Side-chain changes in a minibinder against a DNA repair protein

The binder covered a largely helical surface of its target, a methylated-DNA-[protein]-cysteine S-methyltransferase DNA binding domain-containing protein. There, a patch of leucine, valine and isoleucine lay among lysines, arginines and polar loops. Every effect on binding described here is a prediction drawn from computed structures, with nothing measured.

Target sequence: MSTPELERKVLFFLKIMPKGKVATYKSVGNRFGLHPRVIGLIMKRNKHPELYPCFKVVKSDGEVGGYSGPGGVRRKVELLRKDGVEFKRRINLKRYLWG

Starting minibinder, 94 residues: MIKIEDLKDPITFAGDEGEYMVLGYDEKEKENYILAIKDGKQVAAIKRSDEQVAELFDKLSGDEKEDSSDEDFREYLKKNEEKLKKAIEELLNQ

The two are predicted to dock like this:
Amino acid sequence: MSTPELERKVLFFLKIMPKGKVATYKSVGNRFGLHPRVIGLIMKRNKHPELYPCFKVVKSDGEVGGYSGPGGVRRKVELLRKDGVEFKRRINLKRYLWG
Amino acid sequence: MIKIEDLKDPITFAGDEGEYMVLGYDEKEKENYILAIKDGKQVAAIKRSDEQVAELFDKLSGDEKEDSSDEDFREYLKKNEEKLKKAIEELLNQ
């Protein structure tokens, strides 16, 4: 599978994720047979975060992780909360993890 | 030959005096590249798909993959610097 085709599948997975749910770099990696670090690279490359909500991909320890979009991690936190994900420091993955 | 300035989000790793490597993404070709720089000169460029980059990282992580974040990526590369350098050098000699 080519890099563009695989990237599109990963981004589409984000699009179909229910409101108020998250995924982790590891869970997405396991789904697509990719190392979690490669999922992180794909998230950085996302040109259309308004269509493919990369803000919904977080760390497996519940930490938000990085965000390459405007406003950085602070904006990622805002987007998660607007989407209905409640947390102080770490996201409760037992409650919010999808897929 | 593709150069560092052509790559998105280039990450320098495996560096010591005058010898280091760069992982980056070429938006035009939609492919990853690993560049080798020696004494200020680019001496090699290796094109890698996302699957091939994942295979490289799998060799470093063994059977268990550490959870990751974008912020930990530079530290991950530094931690595995010698293994990465060795693996890439073997690729260059093929």

At the start, the binder's first helix laid D50, V53 and F57 against target V38. The loop after it reached target S60 through D67, and the second helix set F73 against target R37. Each step altered the best design so far, called the reference.

Step 1, D67E, reduced predicted binding. The loop aspartate had rested against target K26 and hydrogen-bonded to the side chain and backbone of S60. Glutamate carries the same charge one carbon farther out, but the variant could not be placed reliably, so its contacts were unknown.

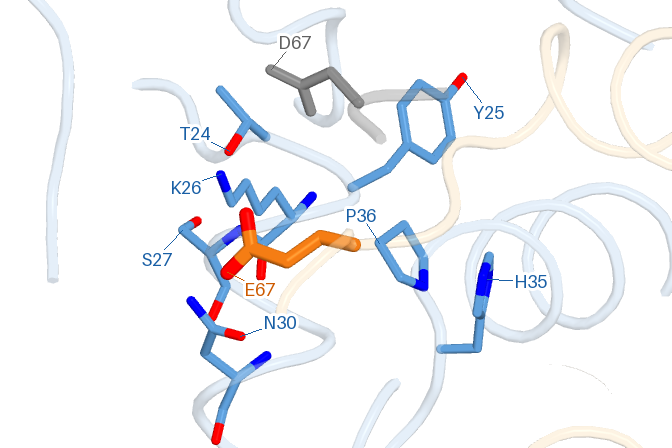
D67E overlaid on the earlier pose, with the old side chain gray, the new one orange and target residues, including Y25, K26 and P36, blue. Each close-up shows one of several predicted models, with close polar atoms joined by dashes; a bond that most other predictions lack is treated as absent in the text.

Step 2 tried D58S+D67E and gave a much poorer predicted binder. D58, on the binder's first helix, had only grazed target H35. With no dependable pose for the variant, the contacts did not explain the size of the loss.

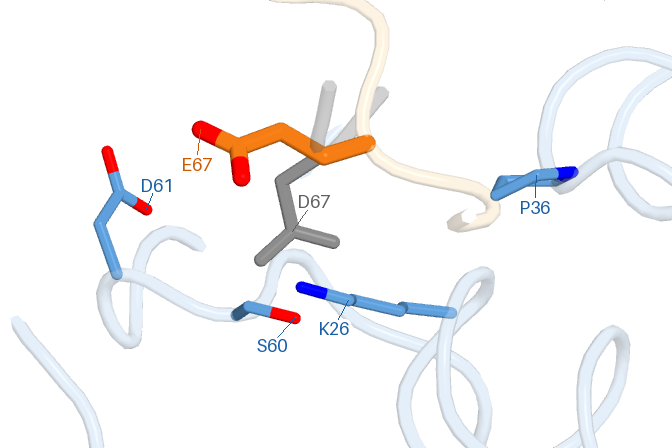
D67E superimposed on the earlier pose, near target K26, P36 and S60.

With D50Y+A54S+D58E in step 3, the modelled interaction got stronger, and this became the reference. Binder D50 had formed a salt bridge with target R45 but sat close to the like charge of E7. Tyrosine hydrogen-bonded to both and lay against target T3, L6, V38 and I42. Binder S54 kept alanine's contact with target L34 and added a hydrogen bond to the H35 backbone, while E58 still only brushed H35. Relieving repulsion and covering nonpolar surface plausibly helped, though the three substitutions shared the credit.

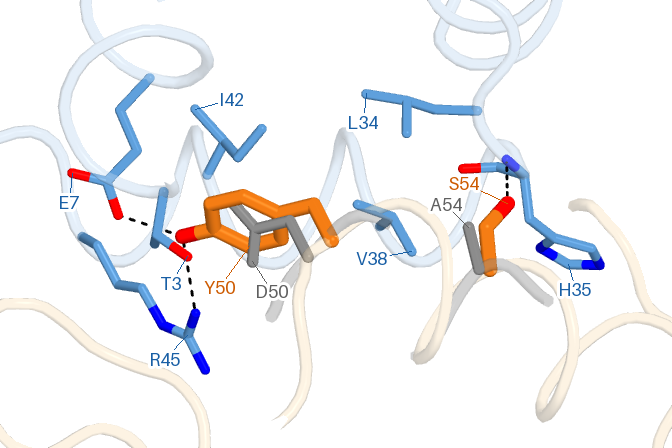
D50Y and A54S among target E7, L34, H35, V38, I42 and R45.

Step 4, Y50V+S54Y+S69W, was far inferior by the score. It removed the ring that spanned target E7 and R45, and put bulky aromatics in place of serines beside target H35 and R37. Lost packing or crowding could have been responsible, but no trustworthy pose emerged.

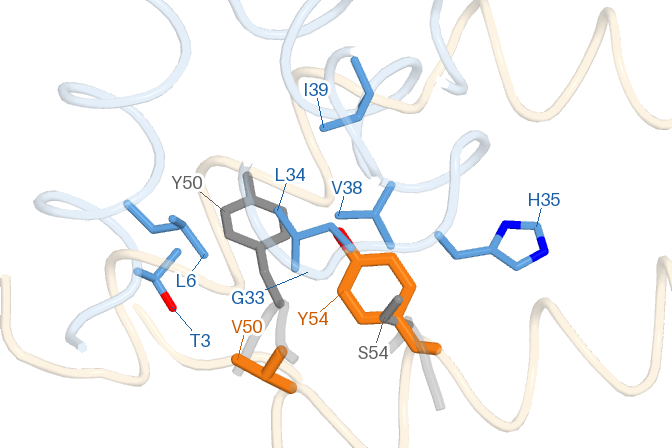
Y50V and S54Y laid onto the earlier pose, with target L6, L34, H35 and V38.

In step 5, E66A+D67E sharply reduced predicted binding. Binder E66 had made a salt bridge with target K26 and touched P36, while binder D67 held target S60. The variant's placement was uncertain, leaving the fate of those loop contacts open.

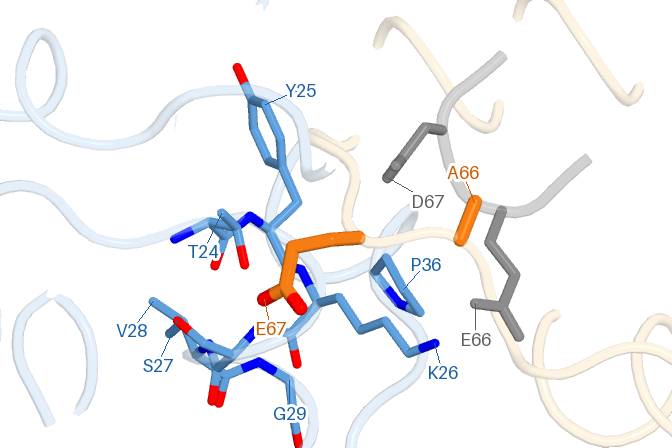
E66A and D67E on the earlier pose, beside target Y25, K26 and P36.

Step 6, K30W+D67E, produced a better predicted binder, and both substitutions were carried forward. On the binder's third strand, tryptophan took over lysine's contact with target P4; a flat aromatic face generally suits a proline ring. Binder E67 kept the hydrogen bonds to target S60 and also lay against target Y25 and K59. Since D67E had featured in three losses, its value probably depended on the rest of the binder.

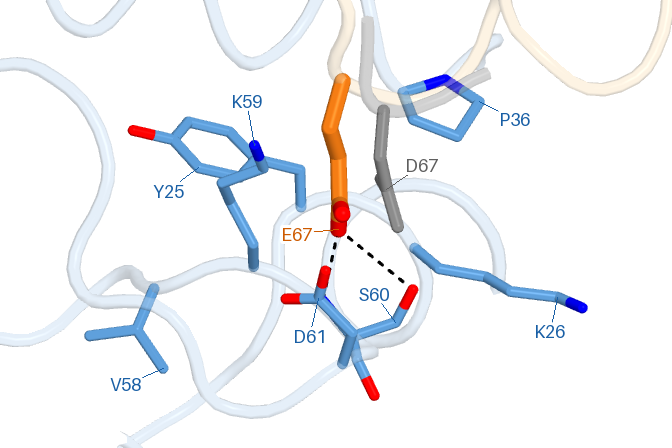
D67E with target Y25, K26, K59 and S60.

The modelled interaction became much weaker with Y25A in step 7. The binder's Y25, on its second strand, had hydrogen-bonded to target E7 and leaned on R45, which alanine scarcely reached. Binder Y50 also lost its hold on target E7, and binder E27 its salt bridge to target K47, suggesting that the ring supported neighboring contacts too.

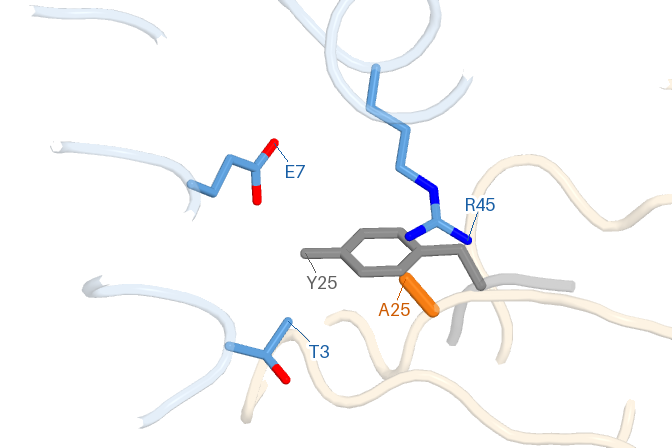
Binder Y25A facing target T3, E7 and R45.

Step 8 made F73Y, and predicted binding fell steeply. Both rings rested on target R37, but binder K65 and S68 lost their hydrogen bonds to that arginine, and binder E66 left target P36. The added hydroxyl may have disturbed how the loop settled around R37.

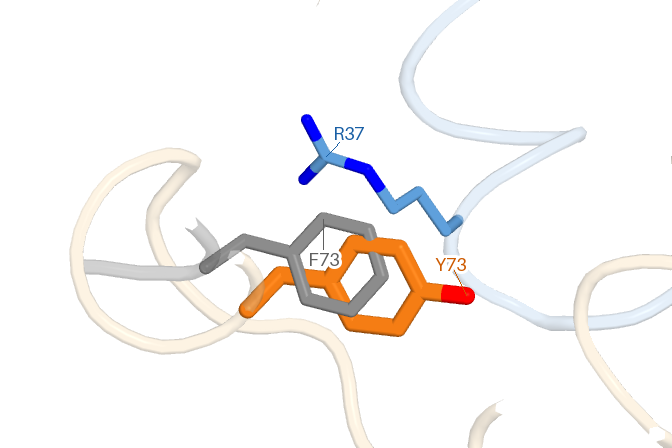
F73Y next to target R37.

W30H+E31L, in step 9, made a far poorer predicted binder. Histidine still met target P4, though with a smaller ring, and leucine could not keep glutamate's hydrogen bond to target T3. The bond from the binder's K65 backbone to target R37 also disappeared. Either substitution might have caused the decline.

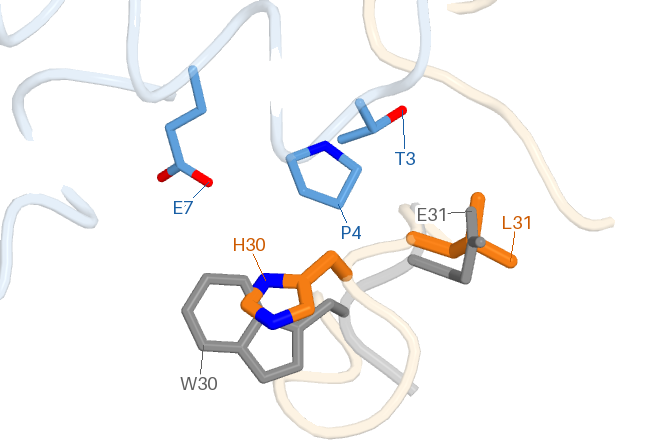
W30H and E31L near target T3, P4 and E7.

Step 10 introduced E67Y, which was greatly inferior by the score. Glutamate had bonded to target S60 near K26 and K59, a setting that should favor an acid. A large neutral ring probably suited it badly, although no reliable pose showed how.

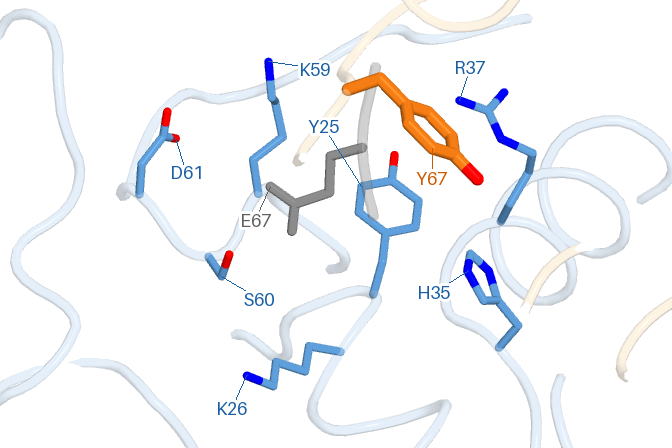
E67Y overlaid on the earlier pose, among target Y25, K26, K59 and S60.

Step 11 tried E67S, and the modelled interaction weakened greatly. Serine gave up the contacts with target Y25, K59 and S60 and merely skimmed R37. The neighboring binder E66 picked up target Y25 and the backbones of K26 and S60, which suggested that this site attracts a carboxylate. Meanwhile, hydrogen bonds to target T3 and R37 were lost.

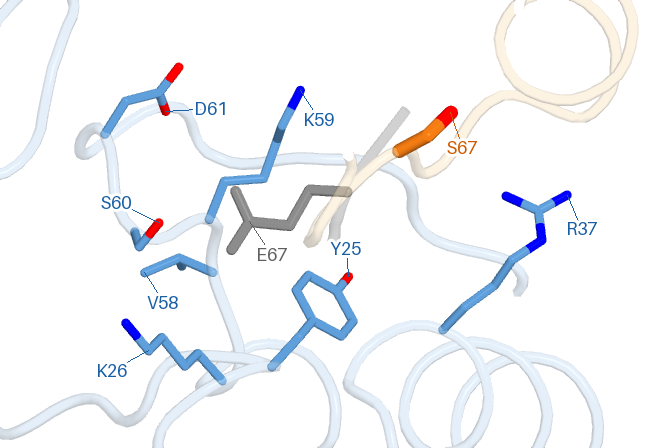
E67S with target Y25, R37, K59 and S60.

In step 12, E51Y+E58Q+E67W left predicted binding much reduced. Binder E51 had been at the fringe, near target L6 and L34, while E58 touched target H35 and E67 held target S60. The variant had no convincing pose. Removing three acids opposite a basic surface may have hurt, as may tryptophan's bulk.

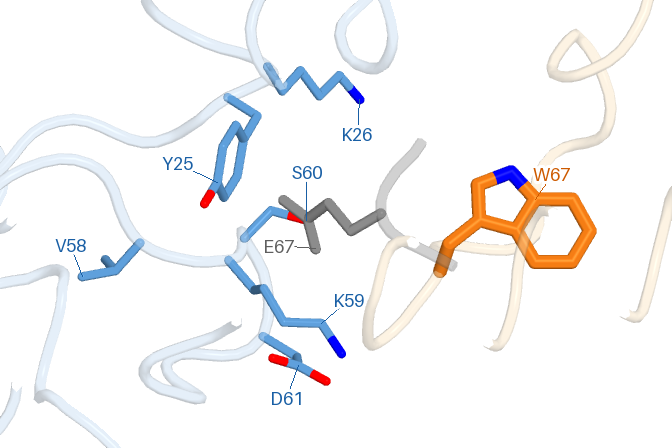
E67W placed on the earlier pose, near target Y25, K59 and S60.

Step 13, N32L, yielded a much poorer predicted binder. This asparagine on the third strand had hydrogen-bonded to target R45. Leucine is similar in size but has no polar group to offer, a likely reason for the loss, though the complex could not be modelled with confidence.

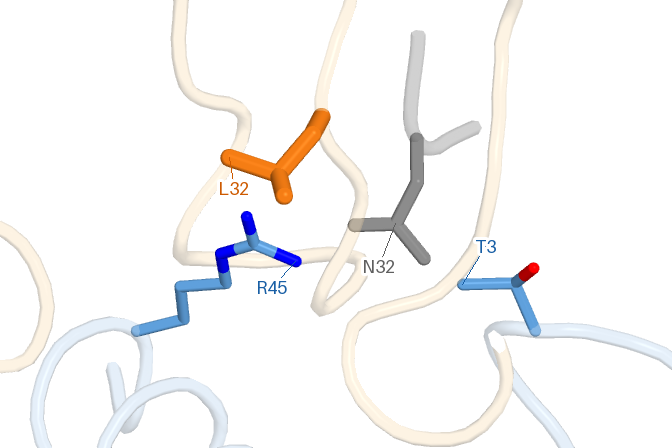
N32L superimposed on the earlier pose, with target T3 and R45.

Step 14 combined E31D+S69L and proved far inferior by the score. Aspartate retained the hydrogen bond to target T3, and leucine, like serine, hardly met target R37. Elsewhere, binder W30, F73 and Y76 gained packing, while Y50 lost target L6 and the loop lost contacts with target P36 and R37. These mixed shifts offered no clear cause.

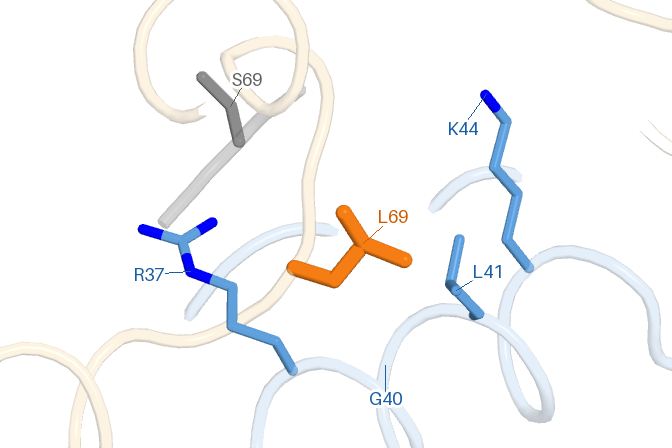
S69L, with the old binder laid onto the new pose, near target R37, L41 and K44.

E66A alone, in step 15, improved predicted binding and joined the reference. Alanine kept the contact with target P36, and its backbone gained a hydrogen bond to the backbone of R37. A small side chain perhaps let the loop sit closer. This design differed from the unsuccessful step 5 variant only by K30W, so the tryptophan mattered greatly in that background.

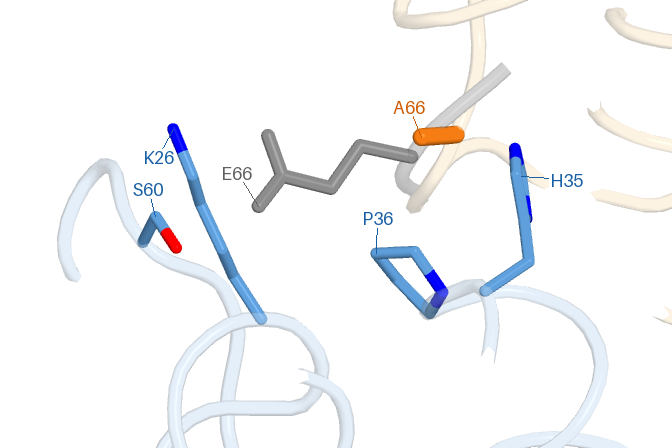
E66A beside target K26, H35 and P36.

With T12L+W30E+Y50N in step 16, the modelled interaction got far weaker. Binder T12 had made no consistent target contact, whereas W30 had covered target P4 and Y50 the patch around target V38. No pose was dependable, but trading both rings for smaller polar groups, one an acid near target E7, was a plausible cause.

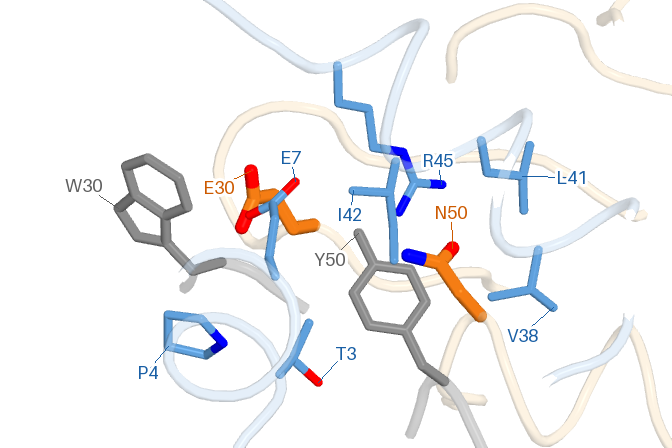
Y50N and W30E on the earlier pose, with target P4, E7, V38 and R45.

Step 17 tested Y50V by itself, and predicted binding dropped sharply. Valine still touched target T3, L6, E7 and V38, but missed I42 and could not hydrogen-bond to E7 or R45. Binder Y25, E31 and A66 lost hydrogen bonds as well. Nonpolar contact alone apparently could not replace tyrosine's reach and hydroxyl.

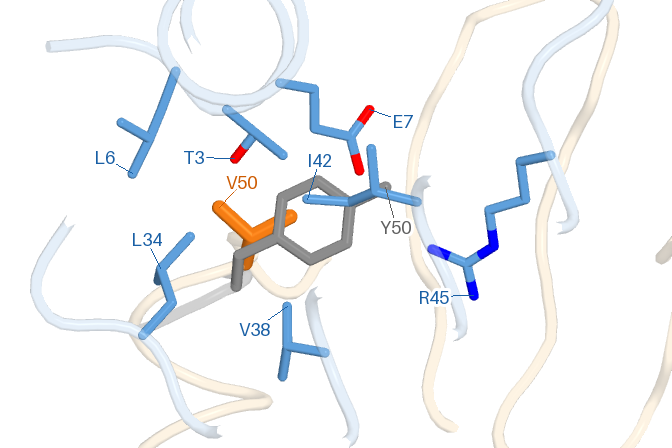
Y50V among target L6, E7, V38, I42 and R45.

The best design came from step 15. Carrying K30W+D50Y+A54S+D58E+E66A+D67E, it was a far better predicted binder than the start, with a confidently modelled interface.

Final sequence: MIKIEDLKDPITFAGDEGEYMVLGYDEKEWENYILAIKDGKQVAAIKRSYEQVSELFEKLSGDEKAESSDEDFREYLKKNEEKLKKAIEELLNQ

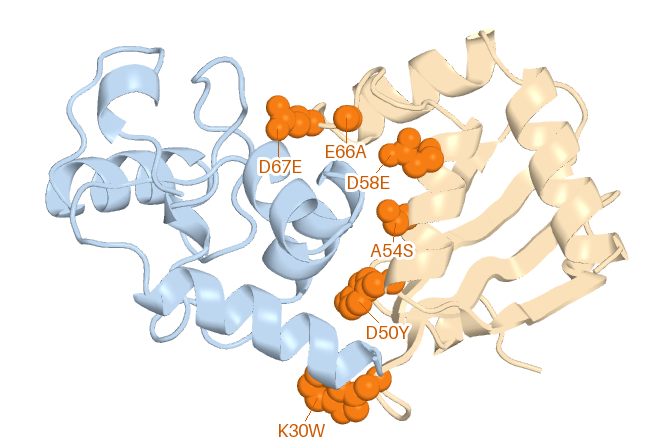
The final complex, with the target pale blue, the binder pale orange and side chains changed from the start as orange spheres.

Against this target, the predictions favored a tyrosine at binder position 50, covering target L6, V38 and I42 while bonding to E7 and R45. Binder Y25 and N32 served the same charged pair, and W30 covered target P4. Binder V53, S54 and F57 lined the stretch from target L34 to L41, though none was tested alone. In the binder's loop, the favored pairing was a small alanine at 66 and a glutamate at 67 reaching target S60, provided W30 was present. At binder position 73, phenylalanine was preferred against target R37. The changes to avoid, by these predictions, were shrinking the binder's tyrosines at 25 or 50, making 32 nonpolar, removing the acid at 67 and adding a hydroxyl at 73.